# Side-chain swaps in an antibody Fv modelled against a PucR helix-turn-helix protein

The target was a PucR C-terminal helix-turn-helix domain-containing protein from Actinomycetes.

Target sequence: MIGPVIAASLGPGPVLRRGGNWAGWSGLPPDRLAGRLTECLRALPAPCSAGVGAQAADLSGMEESLLGAEAAALVSPAGVVARADRLGPARLLAALPAGVLRAQARVILGPLLAVDREGTLLETLAAVLDEGGASRAADRLGVHRNTVTTRLDRIRAAGFDVDDPATRLALHLACHVLR

Starting Fv, with heavy (HC) and light (LC) chains each numbered sequentially: VH: EVQLQQSGAELVKPGASVKLSCTASGFTITKYRMHWVKQRPEQGLEWIGRISTFVGKIKYDPKFQGKATITADTSSNTAYLQLSSLTSEDTAVYYCARNESLTYWGQGTTLTVSS VL: DIVLTQSQKFMSTSVGDRVSVTCKASQNVGSSLAWYQQKPGQSPKALIYSASYRASGVPDRFTGSGSGTDFTLTISNVQSEDLAEYFCQQNYDSIGTFGGGTKLEIK

Predicted starting complex, target first:
Amino acid sequence: MIGPVIAASLGPGPVLRRGGNWAGWSGLPPDRLAGRLTECLRALPAPCSAGVGAQAADLSGMEESLLGAEAAALVSPAGVVARADRLGPARLLAALPAGVLRAQARVILGPLLAVDREGTLLETLAAVLDEGGASRAADRLGVHRNTVTTRLDRIRAAGFDVDDPATRLALHLACHVLR
Amino acid sequence: EVQLQQSGAELVKPGASVKLSCTASGFTITKYRMHWVKQRPEQGLEWIGRISTFVGKIKYDPKFQGKATITADTSSNTAYLQLSSLTSEDTAVYYCARNESLTYWGQGTTLTVSS
Amino acid sequence: DIVLTQSQKFMSTSVGDRVSVTCKASQNVGSSLAWYQQKPGQSPKALIYSASYRASGVPDRFTGSGSGTDFTLTISNVQSEDLAEYFCQQNYDSIGTFGGGTKLEIK
């Protein structure tokens, strides 16, 4: 990706390549490091994202800080530096092995995908799960609530019920990793 | 705040190709359908097509099959419209828009095809 | 393919009047119809979706009605700022076809 500019902007210290990303660590506090990385991203020829981990007190804390930074970078829009200590629950989702889970998500949702030629049902399922209800999902999708309700009936006919607490988390996770 | 920032005006010669961009801020394009719409001077709106990167689907109006290519780069949060084999009929303002009902619109990009 | 016809290309009205813009679909599109306003020199703006539901920030004087093949956008108590072109759009068949547009002039 982009290594030499990041290394110079982070100051002296190791810079490693991790799973398609560049990673490094610094003695700067997270807010100062985020500021420095924002300047670095502006200098790059292509839009990139970056994550900053929590400040670490020891070696085990440094590994956790690096994993948090990687997770924050993965959920950050291009040109944005995200702080892992400000992500809240979303940090856990960003740490998931998305590549492995994506394959399983396609298997789990297979019956829906088989009847969802245009992807409309999958988009609706994801919106309802993300928003927590049909009304908010309708607003996000730009359709009426009745349209969402009708699509939820078709999703249920394919074997998936957003109101079933036994499966809701797995369905939501499947939608997340398919993104 | 939700914004769609489109690339600047283009002046191109017939027979060339052009790639227009639409960069989203305030949301990620993987959660929404992104559309392209053409408007020639003194004419109405023509829907070109849409892309949903989440479900991996692209749909075109048949009139634009072969003329338009819609792509997206999720890492840059940007949708693209490529137009090929340009003619004077392609001179228009091109808009990007979001959602099934086009609730957010970009500012438009003026494309002029002239020899 | 679904064709949307806005039979009146130009309409003229006065401030305070009530005006109706019509849109006819060649096939039943249920309630999958939206209305857009485009003021001179501006990008289109969503007014109505799903035939009758106002988009956020749209004044109550704009109402949509109809289902199936016949749709109407009604503007009550017309204001000078309603000078615009109005387009219907269907999304029933996953292709977002627009009507030809209706230009509203305010006397």
């Amino acid at each position: 990706m982009i290594g030499p500019v990041i290394a110079a902007s982070l100051g002296p210290g190791p810079v490693l390549r991790r799973g398609g990303n560049w990673a490094g660590w610094s003695g700067l506090p997270p807010d100062r490091l985020a500021g420095r990385l924002t300047e670095c991203l502006r200098a790059l020829p292509a839009p990139c994202s970056a994550g900053v981990g929590a400040q670490a007190a020891d070696l085990s804390g440094m590994e956790e800080s690096l994993l948090g930074a990687e997770a924050a970078a993965l959920v950050s829009p291009a040109g944005v530096v995200a702080r892992a200590d400000r992500l809240g629950p979303a940090r856990l989702l960003a740490a998931l092995p998305a590549g492995v889970l994506r394959a399983q998500a396609r298997v789990i949702l297979g019956p829906l995908l088989a009847v969802d030629r245009e992807g409309t049902l999958l988009e609706t399922l994801a919106a309802v799960l993300d928003e927590g209800g049909a009304s908010r999902a309708a607003d996000r999708l730009g359709v009426h609530r009745n349209t969402v309700t009708t699509r939820l009936d078709r999703i249920r006919a394919a074997g998936f019920d957003v109101d079933d607490p036994a499966t809701r988390l797995a369905l939501h996770l499947a939608c997340h990793v398919l993104r | 705040e939700v914004q769609l920032q489109q690339s600047g005006a283009e002046l191109v010669k017939p027979g060339a190709s052009v790639k227009l961009s639409c960069t989203a801020s305030g949301f990620t394009i993987t959660k929404y359908r992104m559309h392209w719409v053409k408007q020639r001077p003194e004419q109405g709106l023509e829907w070109i097509g849409r892309i949903s990167t989440f479900v991996g689907k692209i749909k075109y109006d048949p009139k634009f099959q072969g003329k338009a290519t819609i792509t997206a780069d999720t890492s840059s949060n940007t949708a693209y419209l490529q137009l090929s084999s340009l003619t004077s009929e392609d001179t228009a303002v091109y808009y990007c828009a979001r959602n099934e009902s086009l609730t957010y619109w970009g500012q438009g990009t003026t494309l002029t095809v002239s020899s | 393919d679904i064709v949307l016809t806005q039979s009146q290309k130009f309409m003229s009205t006065s401030v305070g009047d009530r005006v109706s813009v019509t849109c006819k679909a060649s096939q039943n599109v249920g309630s999958s119809l939206a209305w857009y306003q485009q003021k001179p020199g501006q990008s289109p703006k969503a007014l109505i979706y799903s035939a009758s539901y106002r988009a956020s920030g749209v004044p109550d004087r704009f109402t949509g009605s109809g289902s199936g093949t016949d749709f109407t956008l009604t503007i009550s108590n017309v204001q000078s700022e309603d000078l615009a072109e109005y387009f219907c759009q269907q999304n029933y068949d996953s292709i977002g076809t627009f009507g030809g547009g209706t230009k509203l002039e305010i006397k």

All structures and binding outcomes were predictions drawn from modelled interfaces, and none was measured.

## 1. HC F54K + LC Y49K + LC Y53T

In the starting Fv, the first reference, HC Phe54 lay against target Leu122, Glu123, Ala126, Cys175, Leu178 and Arg179. LC Tyr49 covered target Gly142 and Val143, and LC Tyr53 rested on target His144 and hydrogen-bonded to it.

The design ranked far worse and was discarded. It could not be placed reliably on the target, so its contacts were unknown. Removing these aromatic rings probably cost too much packing, although no single swap could be blamed.

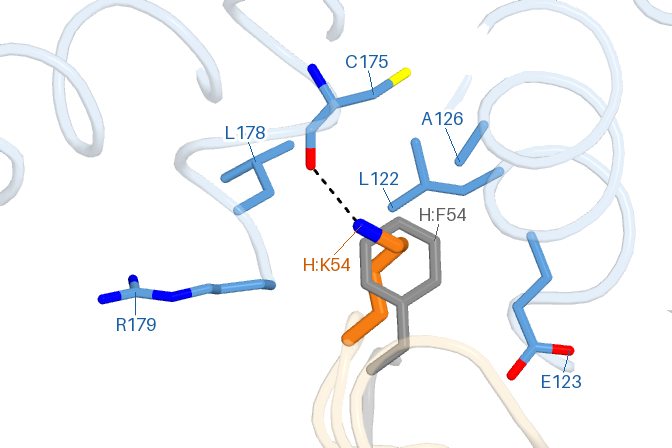
HC F54K beside target Leu122, Ala126, Cys175 and Leu178, with the old side chain gray, the new one orange and target residues blue. Only one of the repeated predictions is pictured each time, with dashes for its possible hydrogen bonds; the text counts only contacts that most of the models share.

## 2. HC T103L

HC Thr103, in CDR-H3, had no consistent contact with the target. Leucine was predicted to strengthen binding, and this design became the reference.

HC Leu103 only grazed target Asp139 and Gly142, which hardly explained the gain. The larger nonpolar side chain may have helped support the CDR-H3 loop.

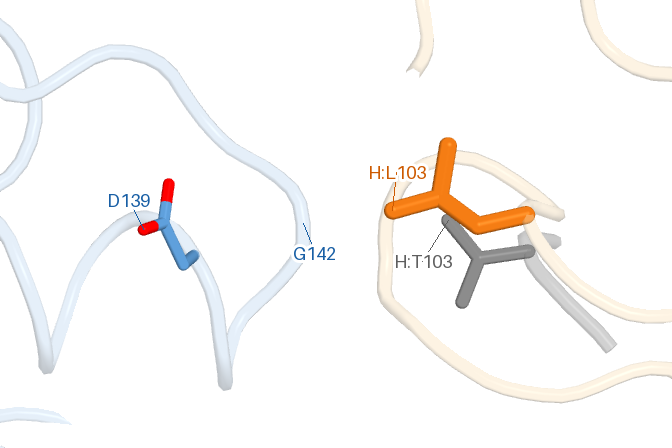
HC T103L near target Asp139 and Gly142.

## 3. HC F54L

In the reference, HC Phe54 of CDR-H2 sat against the target's helical residues Leu122, Glu123, Ala126, Cys175 and Arg179. The swap was predicted to be harmless, but brought no gain and was not kept.

HC Leu54 retained packing only with target Glu123 and Arg179. A smaller hydrophobic side chain apparently sufficed, suggesting that the aromatic ring was dispensable.

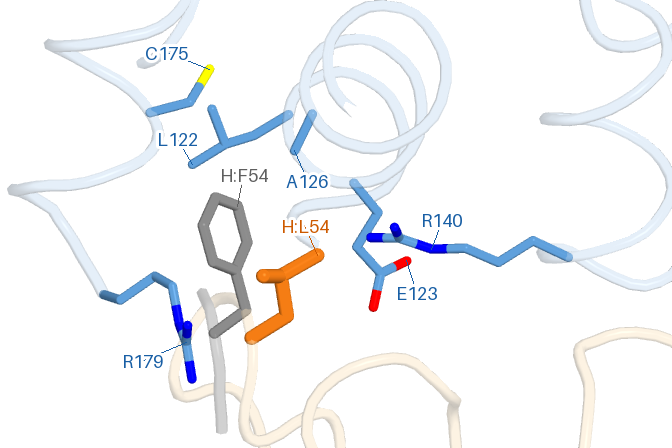
HC F54L among target Leu122, Glu123, Ala126, Cys175 and Arg179.

## 4. HC V55N + LC Y53N

HC Val55, in CDR-H2, touched target Gly119, Leu122 and Glu123, while LC Tyr53, in CDR-L2, packed and hydrogen-bonded with target His144. The pair gave a predicted loss, and the reference stood.

HC Asn55 merely brushed target Gly119, and LC Asn53 met target His144 without the hydrogen bond. HC Ser52 lost its hydrogen bond to target Glu123, while HC Thr30 gained one to target Arg179. Polar amides are costly to shield from water without a bonding partner, which may have mattered at either site.

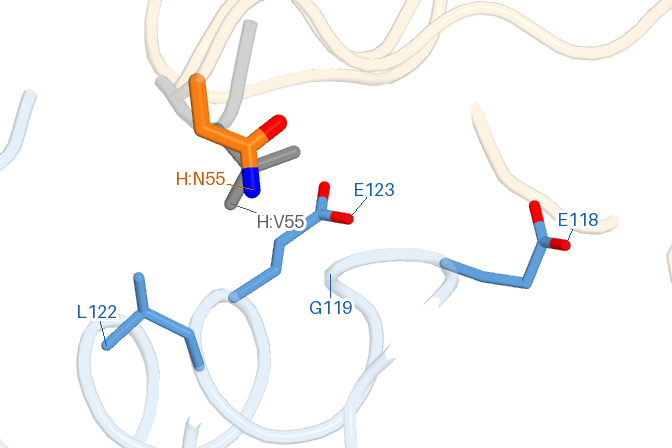
HC V55N beside target Gly119, Leu122 and Glu123.

## 5. HC L103P

HC Leu103 lay at the fringe of target Asp139 and Gly142. Proline was predicted to weaken binding greatly, so leucine stayed.

HC Pro103 made no lasting target contact. Elsewhere, the backbone hydrogen bond between HC Glu100 and target Leu141 disappeared, as did the bond from HC Lys57 to the backbone of target Arg117. Proline restricts the main chain and lacks an amide hydrogen, so it probably distorted CDR-H3.

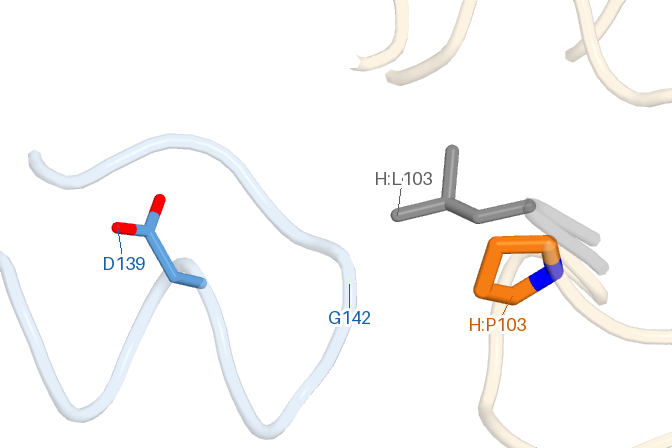
HC L103P near target Asp139 and Gly142.

## 6. LC A55H

LC Ala55, in CDR-L2, did not engage the target. With histidine there, the design ranked about level with the reference and was not adopted.

LC His55 made no stable contact either, so the position probably lay too far from the target for the added bulk to matter.

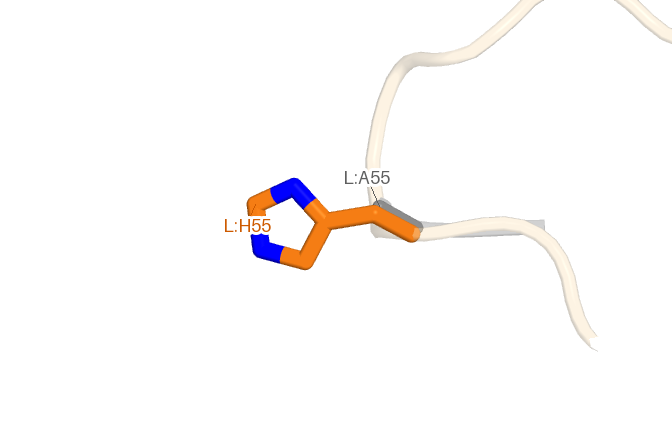
LC A55H, with no target residue close enough to be drawn.

## 7. HC K31Y

HC Lys31, in CDR-H1, leaned on target Arg140, bringing positive charges together. Tyrosine was predicted to be neutral, and lysine was retained.

HC Tyr31 removed the like-charge pairing and packed against target Arg140 and Arg179. These contacts did not explain the lack of a gain, though water may already have screened the repulsion.

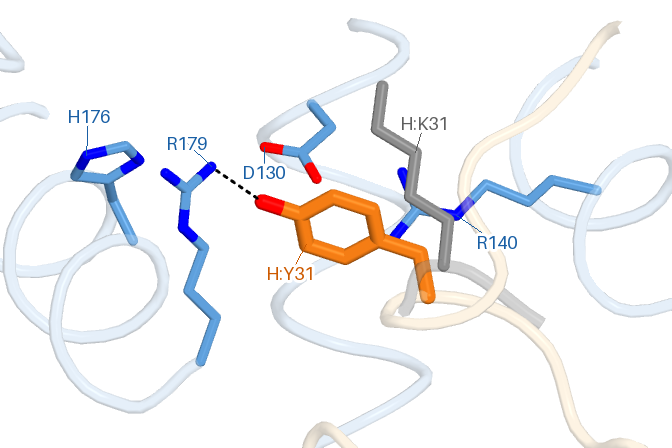
HC K31Y with target Asp130, Arg140, His176 and Arg179.

## 8. HC Y32P + HC N99G

HC Tyr32, in CDR-H1, lay against target Arg140. HC Asn99, in CDR-H3, hydrogen-bonded to that arginine's backbone and touched target Leu141 and Gly142. A large predicted loss followed, and both swaps were dropped.

No dependable bound arrangement emerged. Proline may have bent one loop while glycine loosened the other and removed a bonding side chain, but their effects could not be separated.

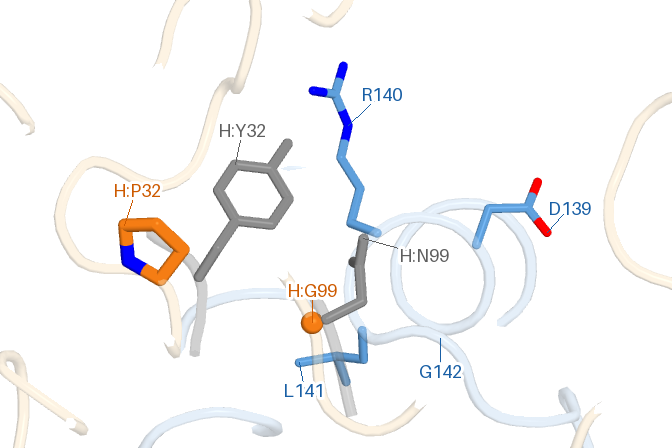
HC Y32P + HC N99G beside target Asp139, Arg140, Leu141 and Gly142.

## 9. HC V55A + LC Y53I

HC Val55 contacted target Gly119, Leu122 and Glu123, and LC Tyr53 held target His144 through packing and a hydrogen bond. Together, the swaps were predicted to be helpful, and the design became the reference.

HC Ala55 rested on target Gly119 alone, and LC Ile53 packed against target His144 without a hydrogen bond. These reduced contacts did not account for the gain. Set beside the asparagines of design 4, however, the result suggested that nonpolar side chains suited one or both sites and that the tyrosine's hydrogen bond was expendable.

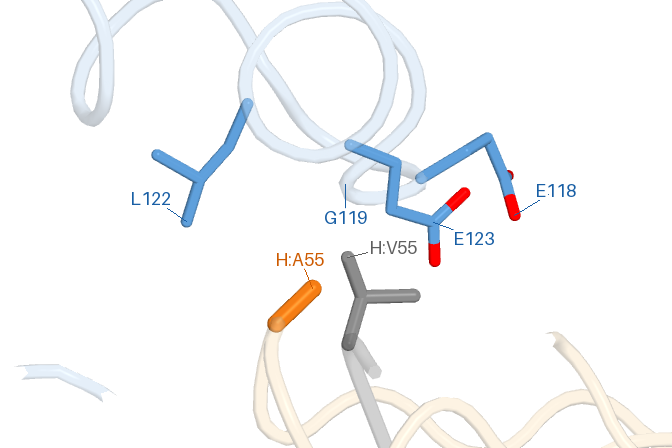
HC V55A beside target Gly119, Leu122 and Glu123.

## 10. HC F54L + LC S31N

HC Phe54 occupied the patch formed by target Leu122, Glu123, Ala126, Cys175, Leu178 and Arg179, whereas LC Ser31, in CDR-L1, had no regular target partner. Predicted binding was essentially unchanged, and neither swap was kept.

HC Leu54 reached target Leu122, Glu123, Leu178 and Arg179, and LC Asn31 skimmed target His144. Leucine again seemed an adequate substitute, while the asparagine's contact was probably too faint to matter.

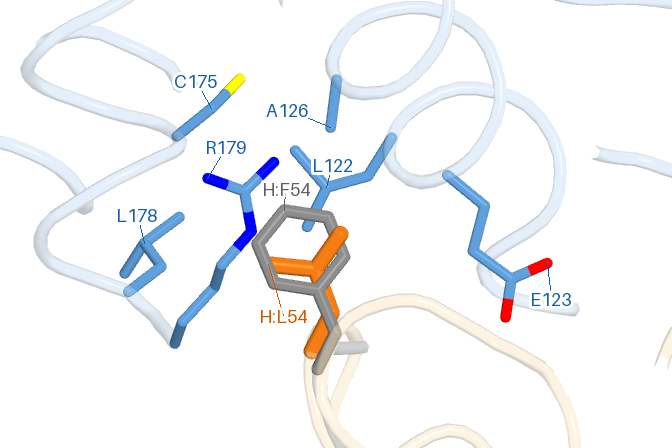
HC F54L among target Leu122, Glu123, Leu178 and Arg179.

## 11. HC K59R + HC N99L + LC S50N

HC Lys59, in CDR-H2, formed a salt bridge with target Glu118. HC Asn99 hydrogen-bonded to the target backbone at Arg140, and LC Ser50, in CDR-L2, did so at His144, which it also packed against. The combination was predicted to be very harmful and was set aside.

HC Arg59 preserved the salt bridge, but HC Leu99 lost hold of the target and LC Asn50 only grazed target Gly142 and Val143. HC Glu100 lost its backbone bond to target Leu141 and its packing with Val143, along with its proximity to the like-charged Glu123. The missing hydrogen bonds to the target backbone were the likeliest cause, though no swap was tested alone.

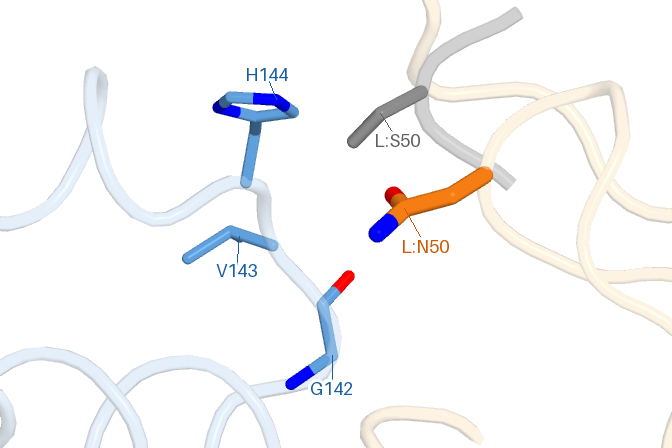
LC S50N beside target Gly142, Val143 and His144.

## 12. HC F54L + LC S32K

HC Phe54 filled its helical patch around target Leu122 and Leu178, and LC Ser32, in CDR-L1, lacked a persistent target contact. The design ranked neither better nor worse, leaving the reference in place.

HC Leu54 packed as in design 10. LC Lys32 brought a positive charge near target Arg151 with no evident penalty, perhaps because its flexible side chain stayed hydrated.

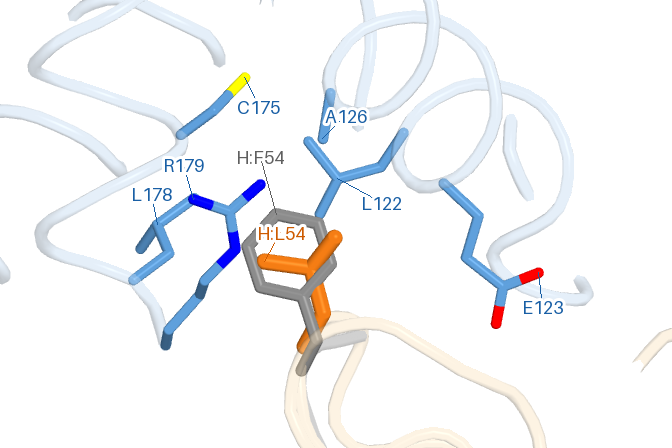
HC F54L with target Leu122, Ala126, Cys175 and Leu178.

## 13. LC G30N + LC I53L + LC G96Y

LC Ile53 rested against target His144, while LC Gly30 in CDR-L1 and LC Gly96 in CDR-L3 had no sustained target contact. The swaps produced a predicted gain and were all carried into a new reference.

LC Leu53 still packed with target His144, and neither LC Asn30 nor LC Tyr96 engaged the target. HC Arg33 gained a hydrogen bond to the backbone of target Glu118. Replacing flexible glycines may have steadied the loops or the pairing of the chains, but the credit could not be assigned to one swap.

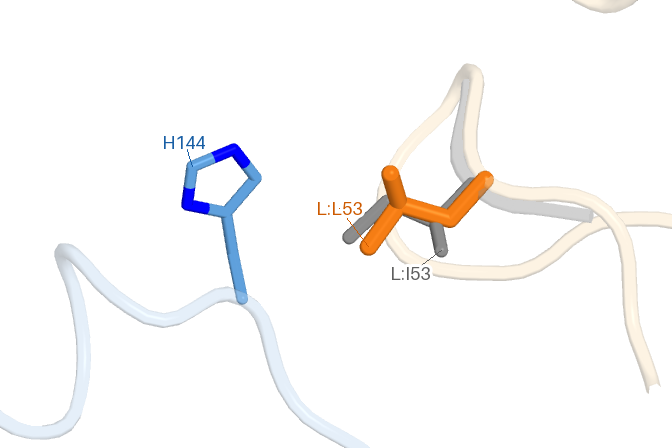
LC I53L beside target His144.

## 14. HC Y32M + HC S52N + HC F54D

HC Tyr32 touched target Arg140, HC Ser52 of CDR-H2 hydrogen-bonded to target Glu123, and HC Phe54 covered its helical patch. This design ranked far worse than the reference and was not retained.

HC Met32 kept the contact with target Arg140, to which the HC Lys31 backbone gained a hydrogen bond. HC Asn52 bonded to target Glu123 and the Gly119 backbone. However, HC Asp54 made only glancing contact with the patch, and HC Arg33 lost its bond to target Glu118. A carboxylate facing a largely nonpolar surface next to target Glu123 probably outweighed the added hydrogen bonds, although the other swaps may have contributed.

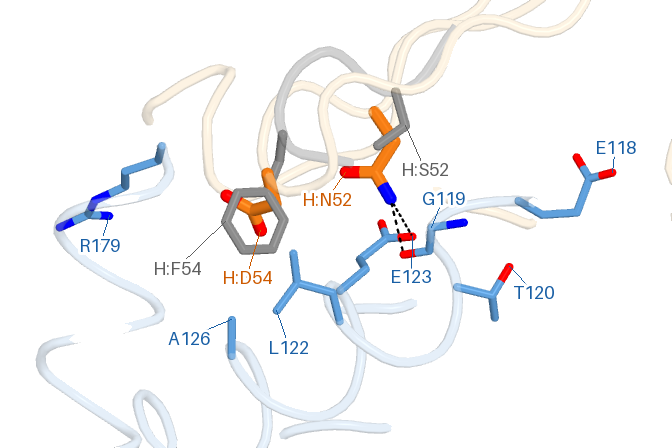
HC S52N + HC F54D near target Gly119, Leu122, Glu123, Ala126 and Arg179.

## Final design and interface preferences

Design 13 was the best overall and ranked far better than the start, with a confidently modelled interface. It carried HC V55A + HC T103L + LC G30N + LC Y53L + LC G96Y.

Final sequence: VH: EVQLQQSGAELVKPGASVKLSCTASGFTITKYRMHWVKQRPEQGLEWIGRISTFAGKIKYDPKFQGKATITADTSSNTAYLQLSSLTSEDTAVYYCARNESLLYWGQGTTLTVSS VL: DIVLTQSQKFMSTSVGDRVSVTCKASQNVNSSLAWYQQKPGQSPKALIYSASLRASGVPDRFTGSGSGTDFTLTISNVQSEDLAEYFCQQNYDSIYTFGGGTKLEIK

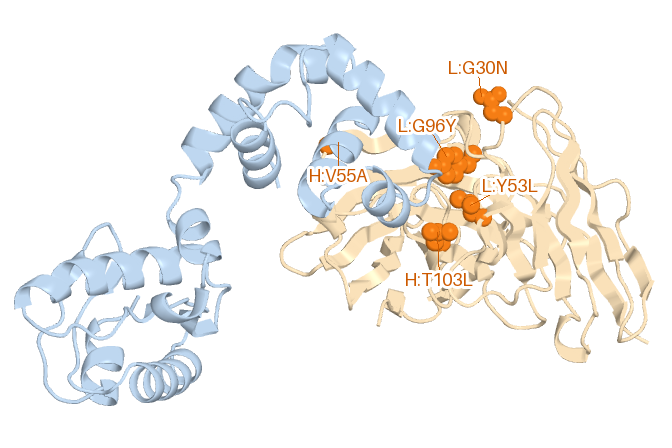
The whole final complex, with the target pale blue, the binder pale orange and side chains that differ from the start as orange spheres.

The predictions favored a bulky hydrophobic residue at HC 54, phenylalanine or leucine, against the target helices around Leu122 and Leu178. Nearby, HC Arg33, Arg50 and Lys59 supplied positive charge to target Glu123 or Glu118, although removal of these charges was never tested.

Along the target stretch from Arg140 to His144, the favored design bonded to the backbone through HC Asn99, the HC Glu100 main chain, HC Ser101 and LC Ser50. HC Glu100 also formed a salt bridge with target Arg151, while HC Tyr32 and LC Tyr49 provided aromatic packing.

Predicted gains left this core intact. They came from leucine at HC 103 and from combinations containing a small nonpolar residue at HC 55, an aliphatic one at LC 53, or replacements for the glycines at LC 30 and 96. The predictions disfavored proline at HC 103. On the evidence of combined swaps only, they also argued against charge at HC 54, asparagine at both HC 55 and LC 53, and replacing HC Asn99 with a residue whose side chain cannot hydrogen-bond.